# Mutating a minibinder against a hydrogenase expression/formation protein

The target is a hydrogenase expression/formation protein from Planctomycetota, possibly a single domain of it.

Target sequence: MSRSVKKILILGVGNILLRDEGVGVRVVEKIRDEHTLPDDVEVMDGGTLGLTLIPYLEGREAVFIIDAVDRGGRPGELFRIESGDINDFYNARKLSAHQIGLREVLALSRLQDILPKRVCLFGIQPQTVDVGLDLSEPVSARLDELIEMLLEEVKGLKNPVD

Starting minibinder: MSREEEYVERLAIAFALLAFGTAEDVAYAAIGEIFDEVEDPEELAYIYDRAEEMAERIERRERRRLRRFRQ

Folding the sequences together gives this model.
């Protein structure tokens, strides 16, 4: 018997063994530990799962993805992308393995007509991708701000201003 | 954290990456750096042994995380 699917998914992705590349997972861990979410919001550590994530996208009204994406900006720079073109989410010259996998997940989900109407990336510019468990200082210093931006948008969905 | 503890952790993470077959170029670079910087063979053997034990724990923890997404 399947459980009911929460309307909003906050999905952290990345490799926690590669310093800043794990920031998406670290953010969702911090949300889970330090925040109380509305009943229709689910927080998920997606790690580097790739295609295994597809069933978790089905039935959602919105999916918010958190990831480190190297766009050539300043380390720690926050940005938000919402686009109908999946390729806009990872507009970088080099993609990590988990980002290639997530792009495939989104493309296949759209092909299968299960991609939510709203998919939004909350990104952060990494400083260091190297063996290690700790985030770099510039990235670590911005986690609370990133979470606040994300949660404000989640609250806006529940109380839309028309 | 001491320098020895840092080497143990870095080497363990590199071993775990290789066990999962991911980021192998980063893992090999870390291994090579440690083997070059730790010149005392007895110290290197100690670091290596501790890193293997830590890597096994990391690998088990990560496999448990991944299992949550299986039936």
């Amino acid at each position: 018997m399947s459980r009911s699917v929460k309307k909003i998914l906050i999905l952290g992705v990345g490799n926690i063994l590669l310093r800043d590349e794990g920031v998406g997972v670290r953010v969702v861990e911090k949300i889970r530990d330090e925040h109380t979410l509305p009943d229709d919001v689910e927080v998920m550590d997606g790690g580097t799962l790739g295609l295994t994530l597809i069933p978790y996208l089905e039935g959602r009204e919105a999916v918010f993805i958190i990831d480190a994406v190297d766009r050539g900006g300043r380390p720690g720079e926050l940005f938000r992308i919402e686009s109908g073109d999946i390729n806009d989410f990872y507009n970088a010259r080099k993609l990590s393995a988990h980002q290639i996998g997530l792009r495939e997940v989104l493309a296949l989900s759209r092909l299968q007509d299960i991609l939510p109407k709203r998919v939004c990336l909350f990104g952060i510019q990494p400083q260091t991708v190297d063996v290690g468990l700790d985030l770099s200082e510039p990235v670590s210093a911005r986690l609370d701000e990133l979470i606040e931006m994300l949660l404000e948008e989640v609250k806006g969905l529940k109380n839309p201003v028309d | 954290m001491s320098r020895e503890e840092e080497y143990v952790e870095r080497l363990a993470i590199a071993f775990a990456l290789l066990a999962f077959g991911t980021a192998e170029d980063v893992a090999y670079a870390a291994i090579g750096e440690i083997f070059d910087e730790v010149e005392d063979p007895e110290e290197l053997a100690y670091i290596y042994d501790r890193a293997e034990e830590m890597a096994e724990r990391i690998e088990r923890r990560e496999r448990r995380r991944l299992r949550r997404f299986r039936q």

All structures and effects on binding described here are computed rather than measured.

## T22Q+V26K

Compared with the starting design, T22Q+V26K is predicted to bind better. In the binder's loop, Thr22 only grazes target Asn15, whereas the longer Gln22 hydrogen-bonds to it. On helix 2, Lys26 replaces valine's faint contacts with a hydrogen bond to the backbone of target Val129. Either mutation could explain the gain, and both enter the running best.

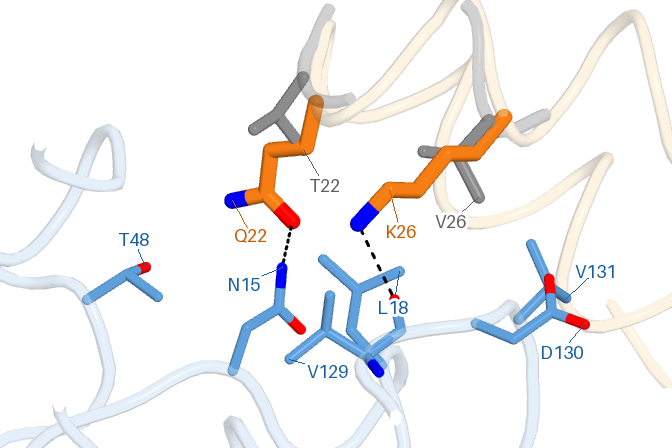
T22Q+V26K near target Asn15 and Val129, with old side chains gray, new ones orange and target residues blue. Here and below, any dashes link polar atoms that lie close in one sampled model; the discussion ignores those that don't recur across predictions.

## L17I+K26H+R65V

Introduce L17I+K26H+R65V and predicted binding falls sharply. In the running best, binder Leu17 on helix 1 rests against target Leu17, Leu18 and Val131, Lys26 bonds to target Val129, and Arg65 on helix 3 forms a salt bridge with target Asp45. Valine cannot supply that charge, but the candidate has no reliable modelled placement, so the cause remains uncertain.

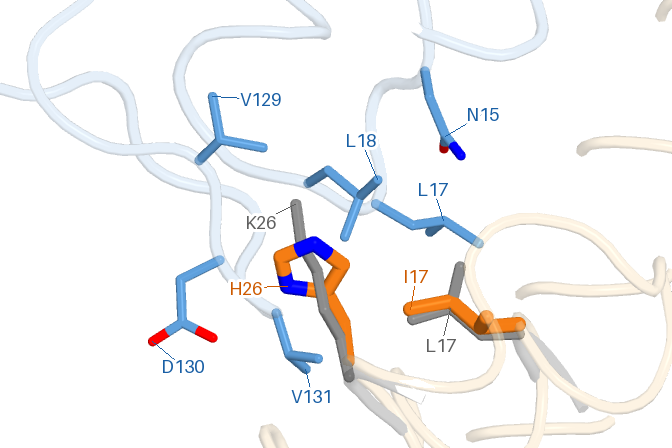
L17I and K26H with target Leu17, Leu18, Val129 and Val131.

## A16P+R65Q+F69Q

A16P+R65Q+F69Q is expected to strongly disfavor complex formation. Binder Ala16 hardly meets the target, but proline there could distort helix 1. The glutamines remove the charge facing target Asp45 and the ring lying against target Met44, Asp45, Leu49 and Tyr56. No dependable complex emerges to distinguish these explanations.

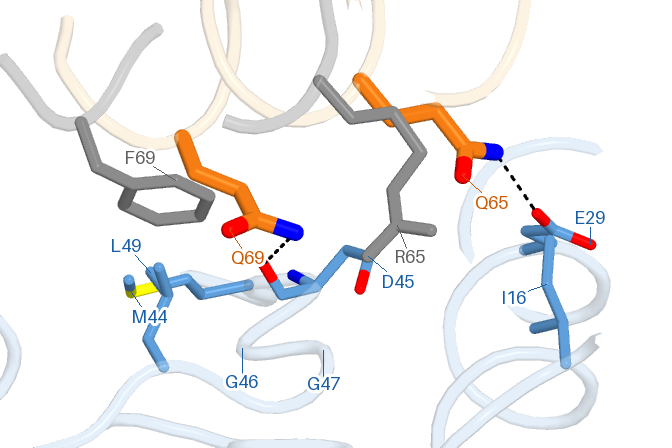
R65Q and F69Q with target Met44, Asp45 and Leu49.

## F69Y

The F69Y candidate's modelled grip is about as tight as before. Near the end of helix 3, tyrosine covers the same target residues as phenylalanine, though the binder's backbone hydrogen bond to target Tyr56 disappears. The added hydroxyl seems to offer little, and Phe69 stays.

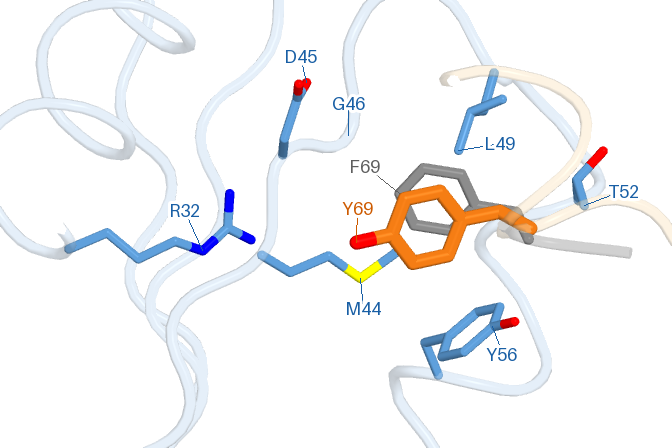
F69Y beside target Met44, Asp45, Leu49 and Tyr56.

## A27D+R65V+F69Y

On this prediction, A27D+R65V+F69Y would make binding much weaker. The binder cannot be placed with confidence. Since F69Y alone is tolerated, suspicion falls on its companions: Val65 gives up the salt bridge, and Asp27 puts a charge on helix 2 where alanine brushes nonpolar target Val131.

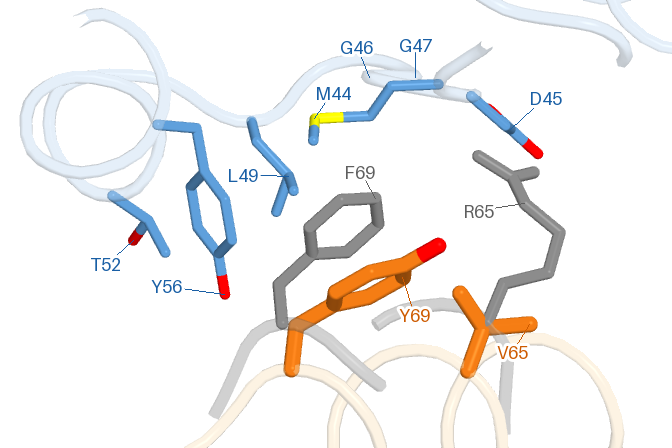
R65V and F69Y, superimposed on the earlier design's pose, near target Asp45, Leu49 and Tyr56.

## L17G+R65W+F69A

Evaluated computationally, L17G+R65W+F69A hurts binding badly. Glycine and alanine strip away the packing side chains of binder Leu17 and Phe69, while bulky, neutral tryptophan replaces the partner of target Asp45. Any of these could matter, and there is no trustworthy bound structure to consult.

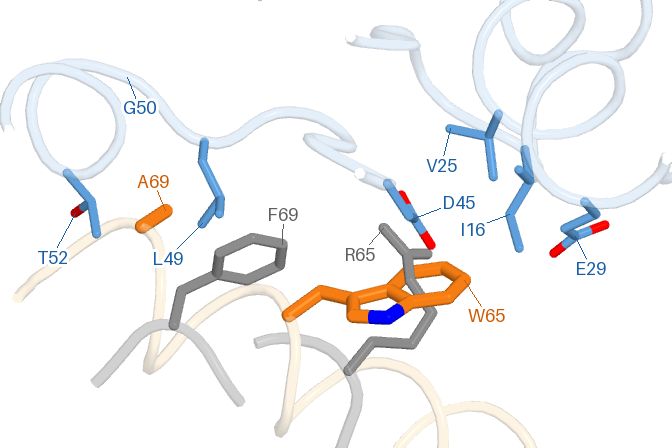
R65W and F69A, overlaid on the earlier design's pose, near target Ile16, Asp45 and Leu49.

## I13V

Against the running best, I13V gives better predicted binding. On helix 1, both side chains nestle against target Leu17, Val131, Gly132 and Leu133, but with valine present, binder Glu9 also reaches target Leu133. The smaller residue may let the helix settle more snugly while keeping its hydrophobic contacts. Val13 is carried forward.

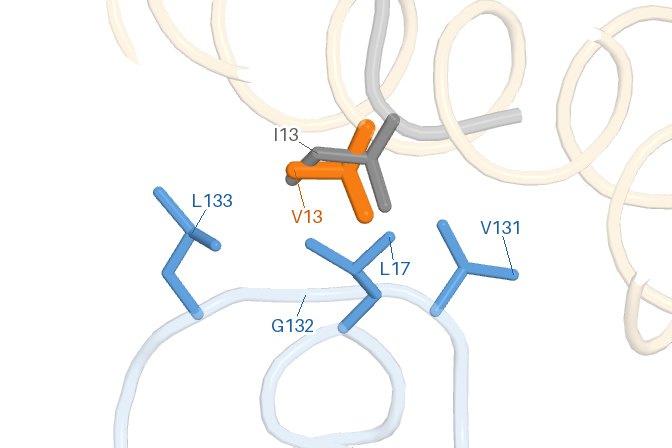
I13V against target Leu17, Val131, Gly132 and Leu133.

## A23L

Make the A23L mutation and the result is a steep decline in computed binding. Ala23, in the binder's loop, sits against target Leu18, and with leucine no convincing complex is found. Both side chains are nonpolar, so the likely problem is size: there may be room for little more than a methyl group.

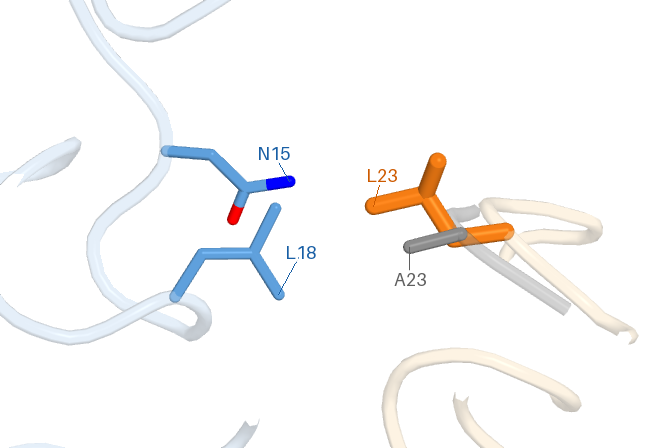
A23L beside target Asn15 and Leu18.

## F69R

F69R is predicted to leave complex formation essentially unaffected. Arginine keeps the contacts with target Met44, Asp45 and Leu49 but loses Tyr56. Its long hydrocarbon stem may stand in for the ring, suggesting that this position need not be aromatic. The running best retains Phe69.

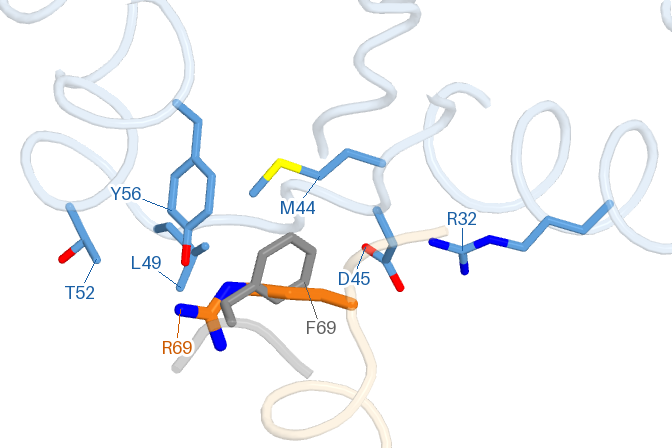
F69R near target Met44, Asp45, Leu49 and Tyr56, with the old binder overlaid on the new pose.

## Q22I+I58F+F69M

The Q22I+I58F+F69M candidate's predicted hold is far looser than before. Ile22 cannot reproduce glutamine's hydrogen bond to target Asn15. Phe58 adds bulk on helix 3 where isoleucine skims target Leu17 and Leu133, and Met69 trades a ring for a flexible chain. With the binding geometry unresolved, none can be singled out.

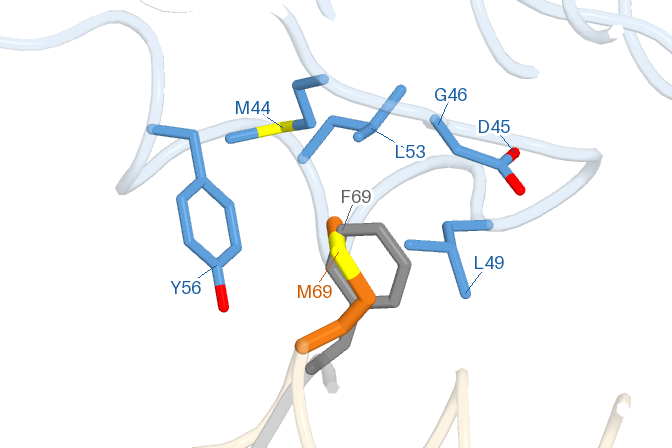
F69M with target Met44, Asp45, Leu49 and Tyr56.

## A30D+L66A

By this calculation, A30D+L66A would greatly weaken binding. Ala30 on helix 2 fits against target Val131, which Asp30 scarcely contacts, and Ala66 loses leucine's light touch on target Leu49. Binder Arg10 also loses its salt bridge to target Asp130, along with its backbone hydrogen bond and packing at target Val131. A carboxylate beside this hydrophobic and acidic stretch plausibly unsettles it, although the two mutations are not separated.

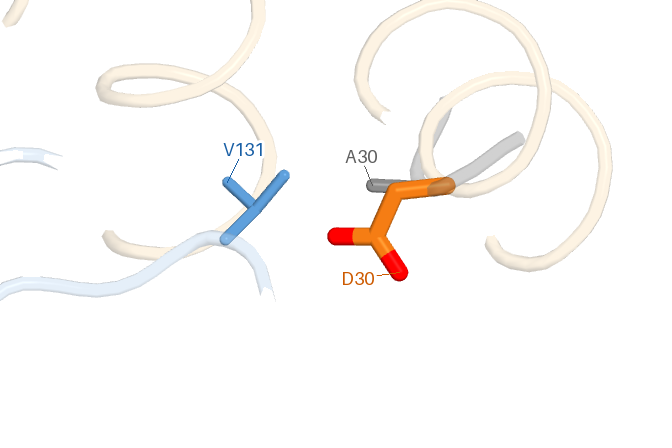
A30D beside target Val131.

## L11M+F69N+R70L

When modelled, L11M+F69N+R70L helps binding. Asn69 exchanges the ring's broad coverage for packing on target Asp45 and a hydrogen bond to its backbone, a natural role for a small amide. Leu70 lightly meets target Thr52 and Tyr56, whereas Arg70 has no lasting contact; neither does leucine or methionine at binder position 11. The credit cannot be divided, and all three join the running best.

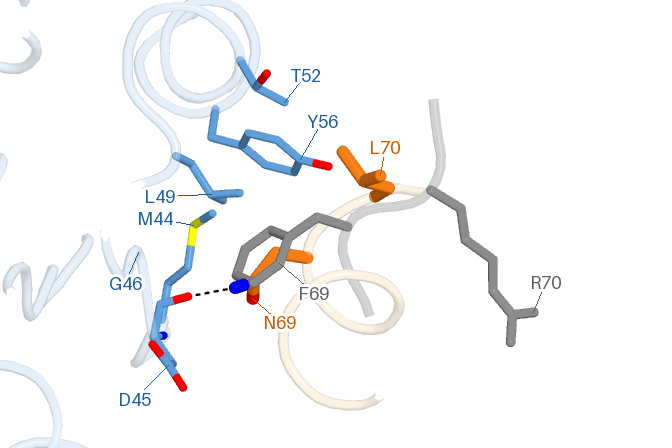
F69N and R70L near target Asp45, Thr52 and Tyr56.

## A27E+L70F

Relative to the running best, A27E+L70F is predicted to bind far worse. Both sites gain contact, Glu27 with target Val131 and Phe70 with target Leu49 and Tyr56. Elsewhere, however, binder Arg10 stops packing against target Val131, Ala23 leaves target Leu18, and Lys26 loses its bond to target Val129. The larger side chains may make their contacts by shifting the binder out of position.

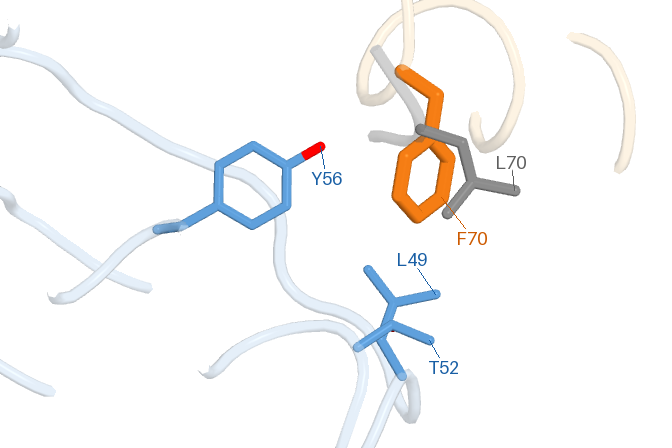
L70F with target Leu49, Thr52 and Tyr56.

## K26L+A45G+R61E

Introducing K26L+A45G+R61E brings an improvement in predicted binding. Leu26 gives up lysine's hydrogen bond and only brushes target Leu18, Val129, Asp130 and Val131. Binder positions 45 and 61, on helix 3, make no steady contact before or after, while Leu66 now settles against target Leu49. The contacts do not fully explain the gain. All three mutations are kept.

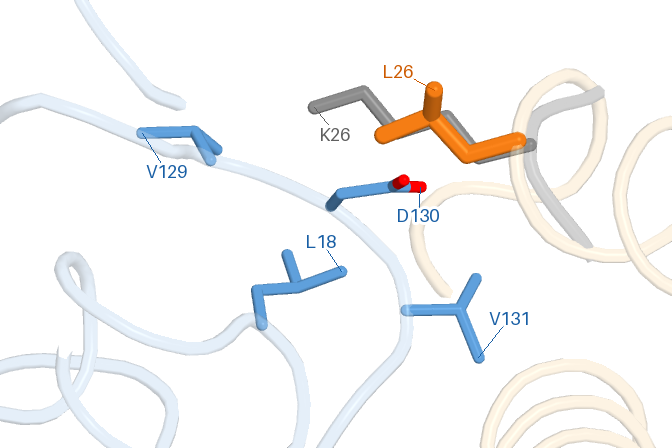
K26L near target Leu18, Val129, Asp130 and Val131.

## L26K+N69Y

L26K+N69Y likely disfavors complex formation, according to the model. Yet Lys26 regains its bond to target Val129, and Tyr69 keeps asparagine's hydrogen bonds while adding packing against target Met44, Leu49 and Tyr56. Contacts alone do not account for the decline.

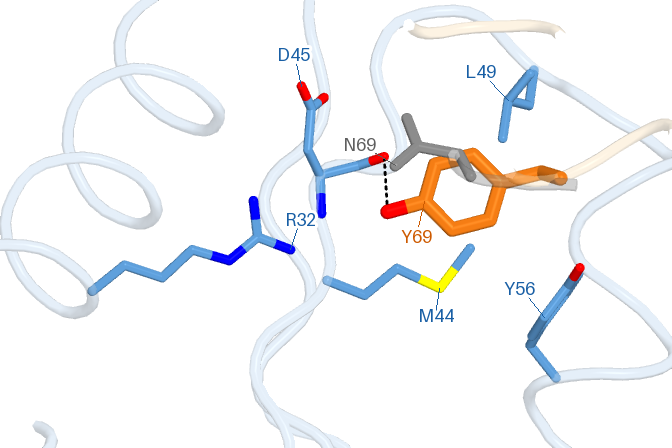
N69Y with target Arg32, Met44, Asp45, Leu49 and Tyr56.

## N69Y

With N69Y alone, the computed grip is about the same as before, so Asn69 stays. Tyrosine makes the same added contacts as in the preceding candidate, which points to L26K as the source of that decline. Perhaps drawing charged lysine partly out of water costs more than its hydrogen bond repays.

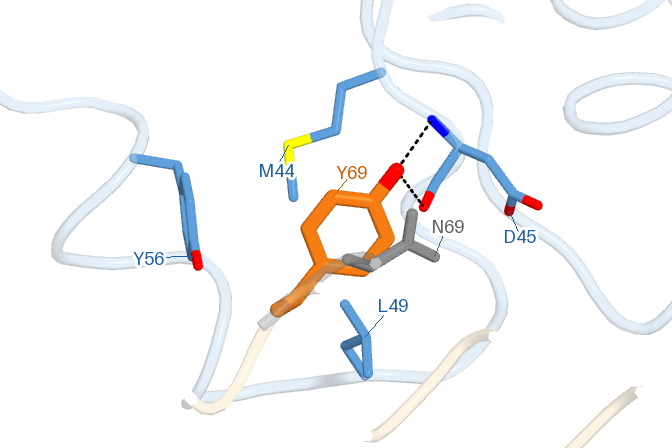
N69Y beside target Met44, Asp45, Leu49 and Tyr56.

## The final design and what the target wants

The overall best carries L11M+I13V+T22Q+V26L+A45G+R61E+F69N+R70L. It is predicted to bind far better than the starting design, with a confidently modelled interface.

Final sequence: MSREEEYVERMAVAFALLAFGQAEDLAYAAIGEIFDEVEDPEELGYIYDRAEEMAERIEREERRRLRRNLQ

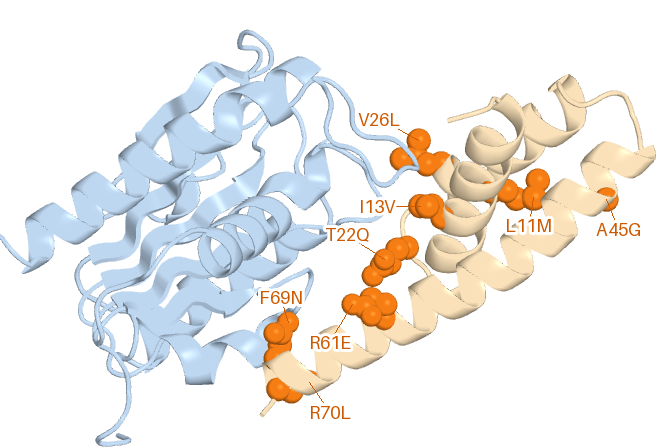
The final complex, with the target pale blue, the binder pale orange and side chains that differ from the start as orange spheres.

The predictions favor a closely fitted nonpolar surface against target Leu17, Leu18, Val131 and Leu133, supplied by binder Val13, Leu17, Ala23 and Ala30. Valine is preferred to isoleucine at position 13, and leucine apparently to lysine at 26. Around this surface, the favored designs keep three polar pairings: binder Arg10 with target Asp130, Gln22 with target Asn15, and Arg65 with target Asp45, although none is tested alone.

On helix 3, Glu62 and Leu66 add packing against target Ile16 and Leu49. Position 69 is permissive, accepting phenylalanine, tyrosine, arginine or asparagine, each in contact with target Asp45. The predictions argue against bulk at binder position 23 and, less certainly because the mutations come in groups, against acidic residues at 27 or 30 and against replacing binder Leu17 or Arg65.